# A minibinder at the sheet edge of a universal stress protein

The starting design is a 65-residue minibinder that lays one strand along a strand of its target, a universal stress protein from Salinicola. The rest of its small sheet leans against the target's neighbouring helical surface. All structures and outcomes here come from computation, and nothing has been measured at the bench.

Target sequence: MTQTYLVGVDGSEGSARAARFAAERAKTMPAKLVVLYVIDWSPYKIYTAQEADSRSADRKREMAEVDTRIMQPLLAGLMQEGADVSGEIRYGHPSRLLIDYAKEISADEIYVGRQGRSPLNLIFGSTTSHLVQVSPIPVMVVP

Starting design: SNPDNIKKKDLQEILKKYPDVKGAAKYKDADGKDKLIIVSSSKKALKEIVKQYKDNVKVFFVPKQ

A model of the two together, with the target as the first chain:
């Protein structure tokens, strides 16, 4: 049976290194690699009609940037290296969605970078920290 | 095939018709639309693929080594 690896990416160099590491391991197993980008969208926020319109335009712009600047070049690079790869972009809370999506696709392992796009000097980013505490499957934290 | 959505059949047809395509992958955007990524060393093939599949495909040229 072919295994499935999940990597969470956010456009940071660290998440790209995690994706390349996961792709290299997937090639040798073999395994399929699924790349998930989560656009952080808090479901508890409430907006006025004008704020909702402005937020909708911002979200469309963010999705277009994720498509063109992150997902497309990342997948193209991984494919050139020979990985069996696919991807998805979703709105949601990053660590919860990574766990829920891992269950949805029956992922065998989750890959993440040590830190995301945060400028904070923490040992782990907030997504990574939460995943290692609660993930029901192995989490590979890639420096 | 529906030009607004990329299906598994469409990828198979592309790989069959354009043997110099080095790789292809599918991803689903946040609106749930399927997008296809094609990498080839043939600019002619990439132009034909973009013409047929339009916004549902993105192409990357990689010169031959």
């Amino acid at each position: 049976m072919t295994q499935t690896y999940l990597v969470g990416v956010d456009g940071s160099e660290g998440s790209a290194r995690a994706a390349r590491f996961a792709a290299e391991r997937a090639k040798t197993m073999p395994a399929k690699l699924v790349v998930l980008y989560v656009i952080d969208w808090s479901p508890y926020k409430i907006y006025t009609a004008q704020e909702a319109d402005s937020r909708s335009a911002d979200r469309k712009r963010e999705m277009a940037e994720v498509d063109t600047r992150i997902m497309q070049p990342l997948l193209a690079g991984l494919m050139q290296e020979g990985a069996d790869v696919s991807g998805e972009i979703r709105y949601g809370h990053p660590s919860r969605l990574l766990i829920d999506y891992a269950k949805e696709i029956s992922a065998d392992e989750i890959y993440v970078g040590r830190q995301g796009r945060s400028p904070l000097n923490l040992i782990f980013g907030s997504t990574t920290s939460h995943l290692v505490q609660v993930s029901p499957i192995p989490v590979m934290v890639v420096p | 095939s529906n030009p607004d959505n990329i299906k598994k059949k469409d990828l198979q047809e592309i790989l069959k018709k354009y043997p110099d395509v080095k790789g292809a992958a599918k991803y689903k955007d946040a609106d749930g639309k399927d997008k296809l990524i094609i990498v080839s060393s043939s600019k002619k093939a990439l132009k034909e693929i973009v013409k047929q599949y339009k916004d549902n495909v993105k192409v990357f040229f990689v010169p031959k080594q």

On the binder's first strand and the loop after it, Lys26, Lys28 and Ala30 make backbone hydrogen bonds to the target's Gly87 and Ile89, while Tyr27 reaches between the target's strand and helix. The binder's second strand brings Lys35, Ile37 and Val39 to the helical surface, and its third adds Lys58 and Phe60. Each variant is made from the current lead, the best design so far, and compared with it.

## The first strand and its loop

The first variant changes Asp29 to Glu, Ala30 to Met and Phe60 to Leu, and is predicted to diminish binding sharply. In the lead, Ala30 nestles against the target's Met63, Ile89 and Tyr91, and Phe60 covers the target's Gln72, Pro73 and Ala76. The variant cannot be placed reliably. Methionine may crowd the loop, leucine offers less surface than a ring, and glutamate keeps a negative charge that already sits near the target's Asp67.

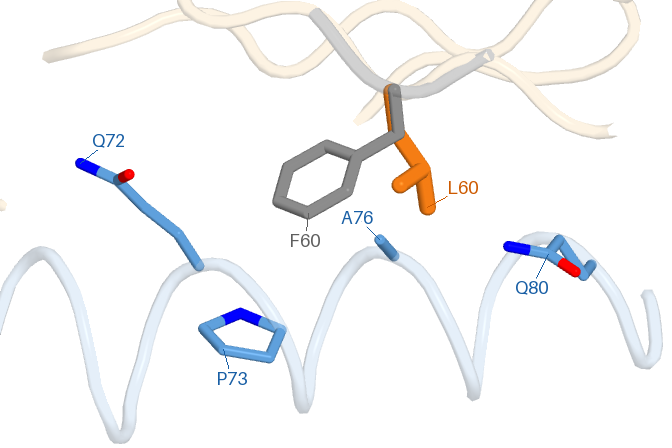
Phe60 to Leu, overlaid on the lead's pose near the target's Gln72, Pro73 and Ala76, with the old side chain gray, the new one orange and target residues blue. Throughout, dashed lines are the polar contacts of just the one model drawn; the description keeps to bonds found in a majority of the models.

With Ala25 to Leu, Lys28 to His and Ala30 to Asn, the modelled interface deteriorates badly. Ala25 normally touches the target's Met79 and Val85, and Lys28 lies along its Glu88. No dependable binding mode remains. Both alanines have grown, which could hold the paired strands apart, though the three edits cannot be judged separately.

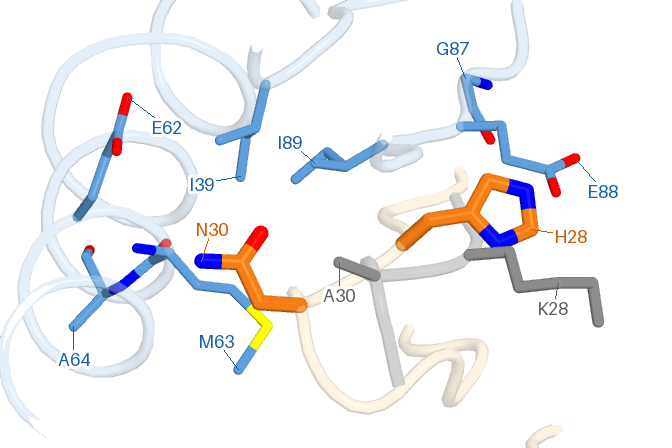
Ala30 to Asn and Lys28 to His, overlaid on the lead's pose beside the target's Met63, Glu88 and Ile89.

Combining Tyr27 to Ile, Ser42 to Asn and Phe60 to Tyr gives what is expected to be a much weaker binder. Tyr27 hydrogen-bonds to the target's Asp67 and Gln72 and rests against its Met71, Leu75, Gly87 and Ile89. Isoleucine has neither that reach nor a polar tip, and the docking becomes uncertain. Ser42 has no lasting target contact to lose, but the added hydroxyl at position 60 could also contribute.

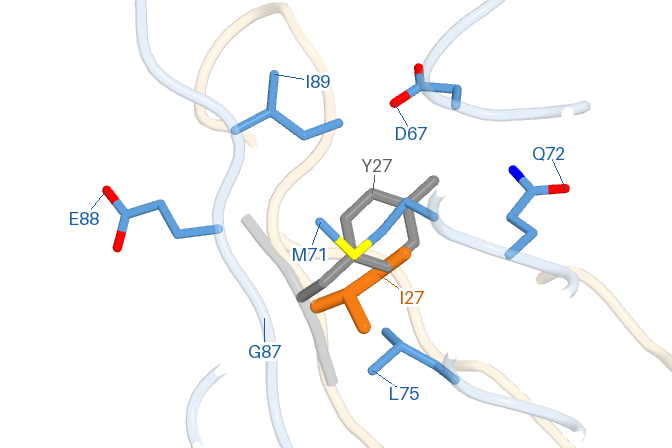
Tyr27 to Ile, overlaid on the lead's pose among the target's Asp67, Met71, Gln72 and Leu75.

## The binder's helix and the face of its sheet

Leu11 to Val, in the binder's first helix, is predicted to boost binding. Neither side chain keeps in touch with the target, yet the binder's Val39 gains a contact with the target's Met79. A smaller residue may let the fold settle differently, although the contacts do not show how. This variant becomes the current lead.

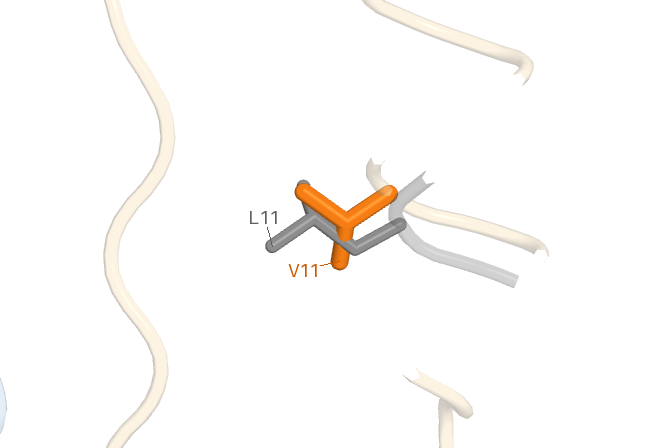
Leu11 to Val, with no target residue near enough to be drawn.

A variant carrying Asp29 to Met, Lys35 to Glu and Ile38 to Pro is far inferior by the score. Methionine removes a negative charge near the target's Asp67, but glutamate adds one where Lys35 formed a salt bridge to that residue. Ile38 only grazes the target's Met79; proline, however, lacks the backbone NH used in strand pairing and may disturb the binder's own sheet. The model finds no convincing arrangement.

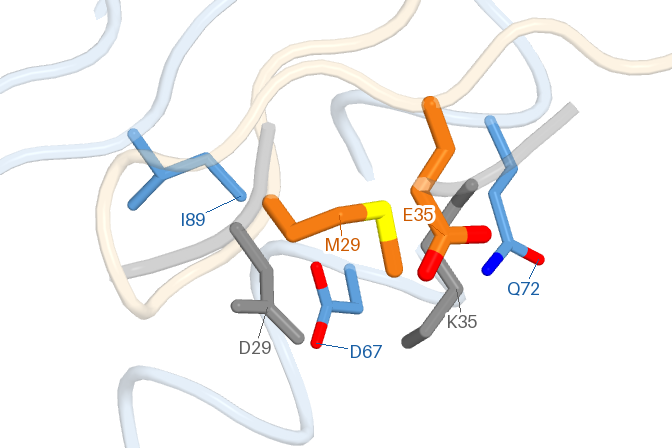
Asp29 to Met and Lys35 to Glu, overlaid on the lead's pose near the target's Asp67, Gln72 and Ile89.

Tyr27 to Val together with Lys28 to Leu is predicted to bind far worse. Valine is too short to span the space between the target's strand and helix, and leucine removes a positive charge beside the target's Glu88. Either could help explain why the binder has no well-defined position.

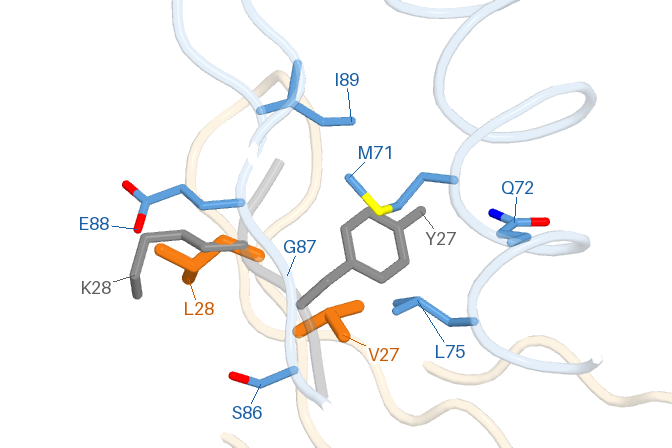
Tyr27 to Val and Lys28 to Leu, overlaid on the lead's pose by the target's Gln72, Leu75 and Glu88.

When Ile37 changes to Phe and Phe60 to Asn, the modelled interface deteriorates severely. In the current lead, Ile37 fits against the target's Gln72, Leu75, Ala76 and Met79, with Phe60 alongside. The variant puts a bulky ring on the first spot and a small polar group on the second. Crowding and lost nonpolar cover are both plausible reasons for its unreliable docking.

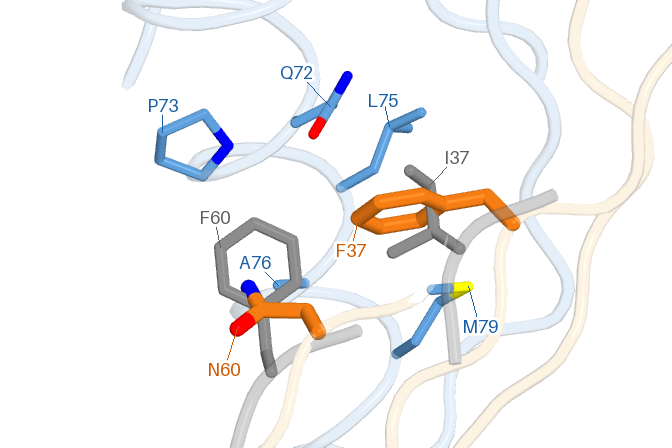
Ile37 to Phe and Phe60 to Asn beside the target's Gln72, Pro73, Ala76 and Met79.

Next come Tyr27 to Lys, Asp29 to Glu and Ala30 to Met, which are predicted to diminish binding greatly. Lysine could in principle pair with the target's Asp67, but its flexible chain is a poor copy of a flat ring. No trustworthy complex emerges. The other two edits also appeared in the first variant, so the lysine may not be the only cause.

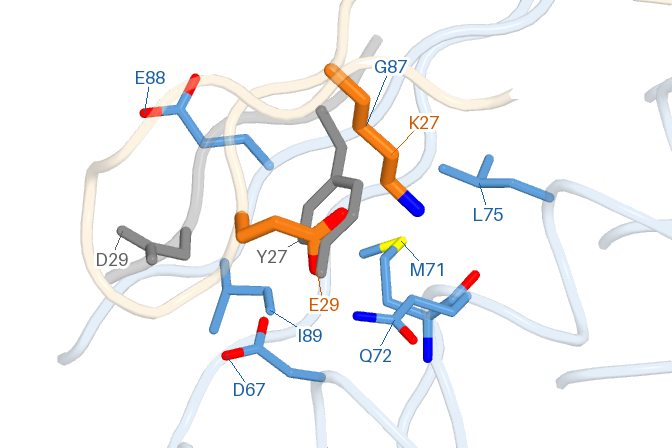
Tyr27 to Lys and Asp29 to Glu, overlaid on the lead's pose near the target's Asp67, Met71 and Gln72.

Ala30 to Leu with Ile37 to Leu is expected to make a far weaker binder. Both sites stay hydrophobic, yet the placement is no longer credible, which suggests that shape matters. Leucine needs more room than alanine beside the target's Met63 and Tyr91. At position 37, it gives up the branching next to the backbone that suits isoleucine to a strand.

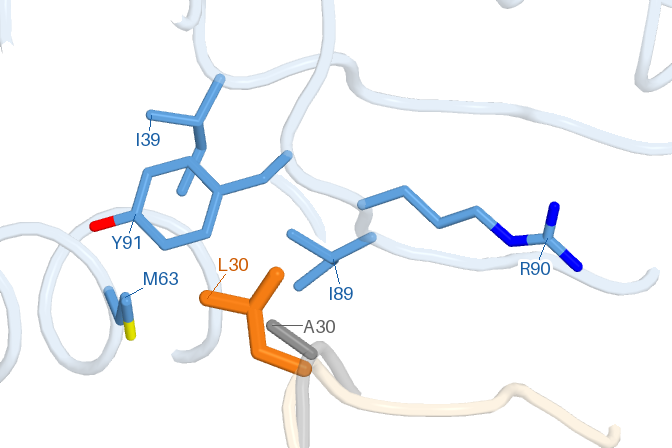
Ala30 to Leu next to the target's Met63, Ile89 and Tyr91.

## The start of the first strand

The pair Ala24 to Gly and Lys26 to Ser is predicted to bind worse. Position 24 still just brushes the target's Met79, and Ser26 keeps the backbone hydrogen bond to the target's Gly87, so the contacts do not explain the decline. Glycine's flexibility might loosen the strand.

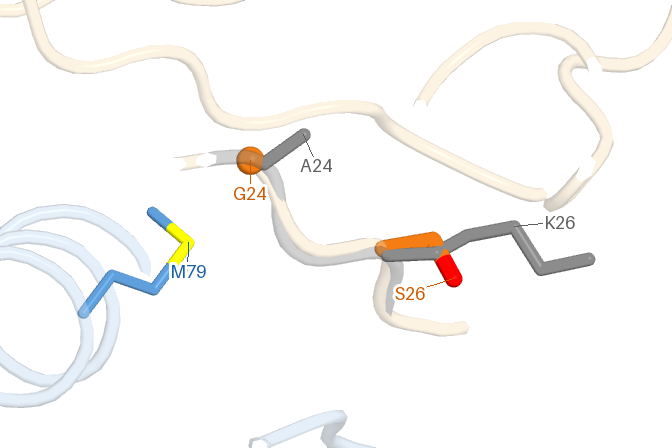
Lys26 to Ser and Ala24 to Gly, with the target's Met79.

Changing Ala25 to Gly and Tyr27 to Gln leaves the design greatly inferior by the score. Glycine removes the methyl group that meets the target's Met79 and Val85. Glutamine can form hydrogen bonds, but offers little of tyrosine's broad surface to the target's Met71 and Leu75. With both changes, the binder's position is unresolved.

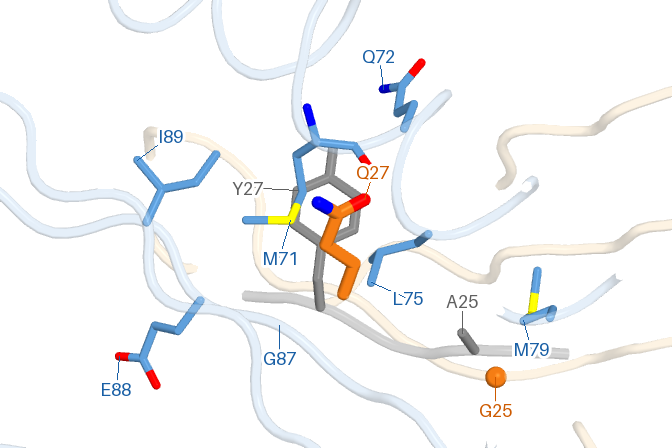
Tyr27 to Gln and Ala25 to Gly, overlaid on the lead's pose near the target's Met71, Leu75 and Met79.

## The second strand and the groove beside it

With Lys35 to Arg and Val39 to Leu, the modelled interface improves. Leu39 meets the same target residues as valine did: Ala76, Met79 and Gln80. Arg35 has no persistent target contact, so the salt bridge to Asp67 is gone, and the binder's Phe60 also loses touch with the target's Pro73. These contacts do not account for the gain, but they show that the model can do without the salt bridge. Both edits pass into the current lead.

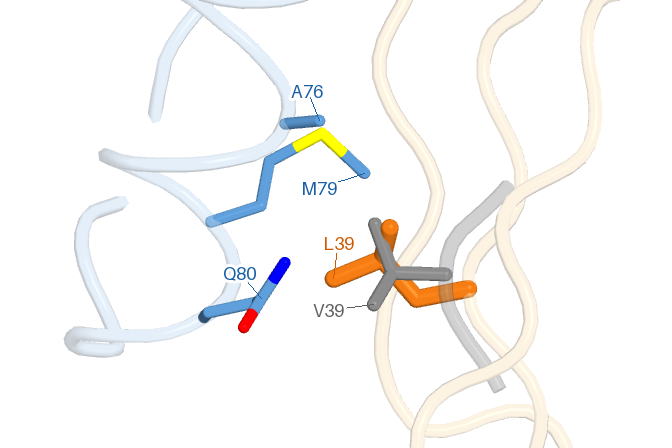
Val39 to Leu against the target's Ala76, Met79 and Gln80.

Tyr27 to Arg plus Lys28 to Asn is predicted to diminish binding steeply. Arginine has a flat, hydrogen-bonding tip, but brings a charge into the partly nonpolar groove lined by the target's Met71, Leu75 and Ile89. Asparagine is shorter than the lysine that lay along the target's Glu88, and is less at home in a strand. The model cannot settle on a placement.

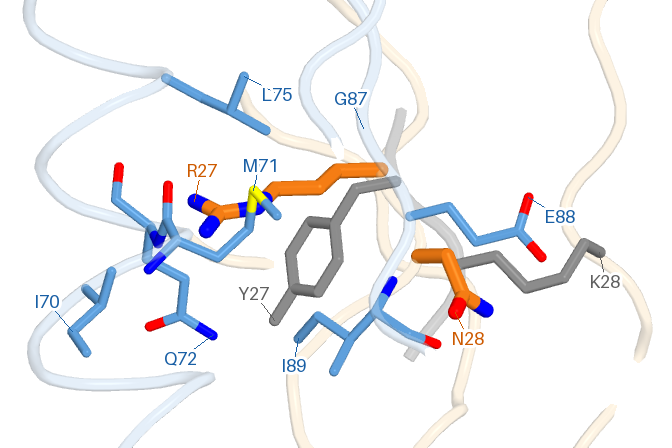
Tyr27 to Arg and Lys28 to Asn, overlaid on the lead's pose by the target's Met71, Leu75 and Glu88.

A variant with Ala25 to Met and Ile37 to Arg is expected to be a much weaker binder. Both original residues touch the target's Met79, and both replacements are longer. That patch may lack room for them, and burying arginine's charge would be costly. No reliable complex results.

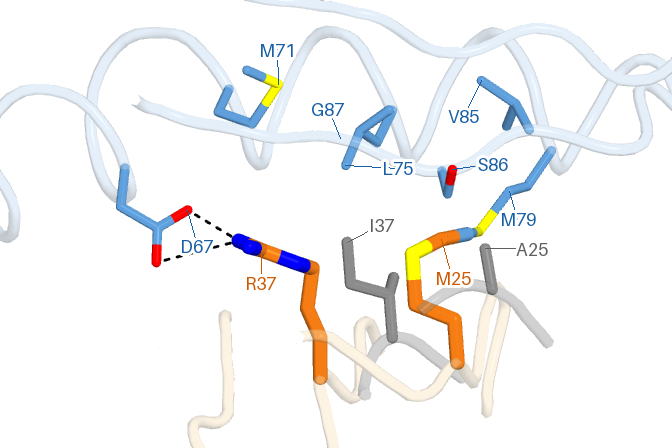
Ile37 to Arg and Ala25 to Met near the target's Leu75, Met79 and Val85.

Tyr27 to Ile, this time alone, is predicted to bind far worse. The binder again has no secure placement, and now a single edit is responsible. Hydrophobicity by itself evidently cannot replace the ring and its hydrogen bonds to the target's Asp67 and Gln72.

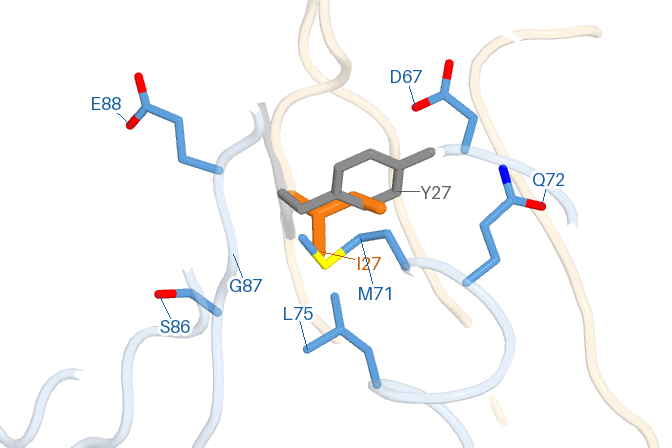
Tyr27 to Ile, overlaid on the lead's pose beside the target's Asp67, Met71, Gln72 and Leu75.

Trimming Ile37 to Val proves superior by the score. Valine keeps the contacts with the target's Gln72, Ala76 and Met79 but no longer reaches Leu75, and the binder's Val62 loses contact with the target's Gln80. Lost contacts do not explain a gain. Perhaps the smaller side chain, still branched next to the backbone, seats more easily against the helix. Val37 joins the current lead.

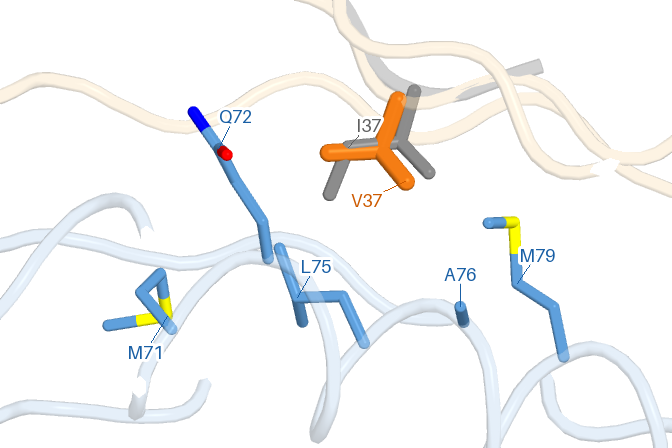
Ile37 to Val beside the target's Gln72, Leu75, Ala76 and Met79.

## The rim and centre of the site

Together, Lys8 to Glu, Asp31 to Glu and Leu39 to Val are predicted to boost binding. The binder's Lys8 sat near the target's Lys32, so glutamate may relieve a repulsion, although it forms no steady contact itself. Glu31 touches the target's Met63 as aspartate did. The restored Val39 keeps leucine's partners, and the binder's Val62 regains the target's Gln80. No single edit can take the credit, and all three are carried forward.

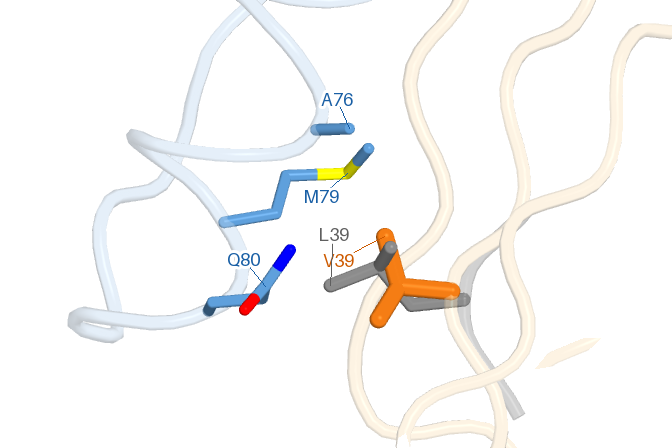
Leu39 to Val against the target's Ala76, Met79 and Gln80.

With Tyr27 to Phe, the modelled interface deteriorates sharply. The ring still lies against all the same target residues, but the hydrogen bonds to Asp67 and Gln72 disappear. Only a hydroxyl has been removed, which points to those bonds as a major part of tyrosine's contribution. The lead keeps Tyr27.

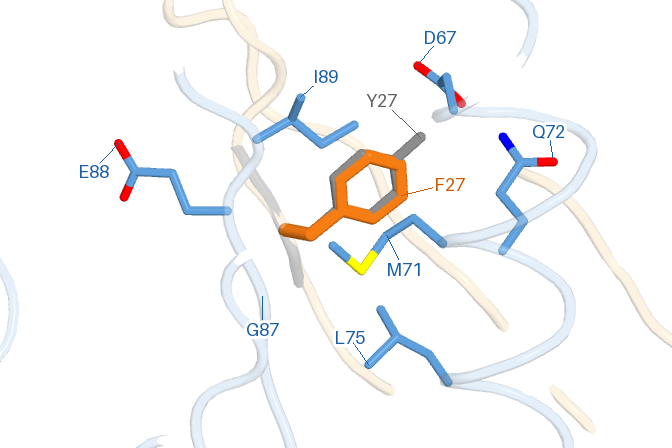
Tyr27 to Phe among the target's Asp67, Met71, Gln72, Leu75 and Ile89.

## The whole interface

The best design overall carries Lys8 to Glu, Leu11 to Val, Asp31 to Glu, Lys35 to Arg and Ile37 to Val. It is predicted to bind far better than the starting design, and its interface is modelled with confidence.

Final design: SNPDNIKEKDVQEILKKYPDVKGAAKYKDAEGKDRLVIVSSSKKALKEIVKQYKDNVKVFFVPKQ

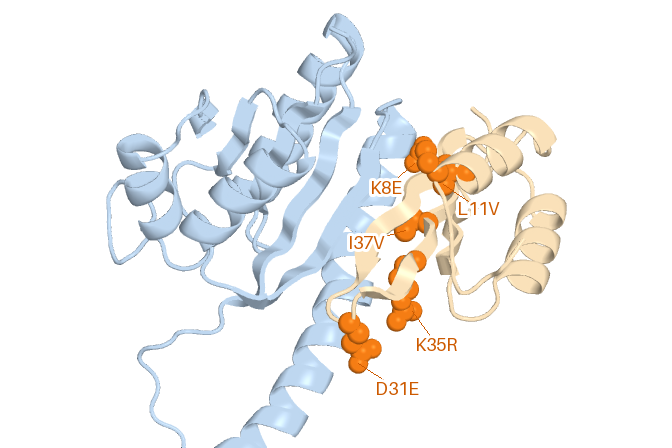
The final complex, with the target pale blue, the binder pale orange and the side chains that differ from the start as orange spheres.

The predictions favor a binder that pairs its backbone at positions 26 and 28 with the target's Gly87 and Ile89, and holds a tyrosine at 27. That ring fills the groove by the target's Met71 and Leu75, while the hydroxyl bonds to its Asp67 and Gln72. Even phenylalanine is a poor substitute.

Against the target's Ala76 and Met79, the predictions favor compact nonpolar side chains: valine over isoleucine at binder position 37, and valine or leucine at 39. Alanine at 25 and 30, lysine at 28 and phenylalanine at 60 are best kept, though their replacements were only tried alongside other edits. With the same caveat, avoid bulky or charged residues at 37, glycine or proline in the contacting strands, and like charges facing each other at the rim. A salt bridge from position 35 to the target's Asp67 appears optional.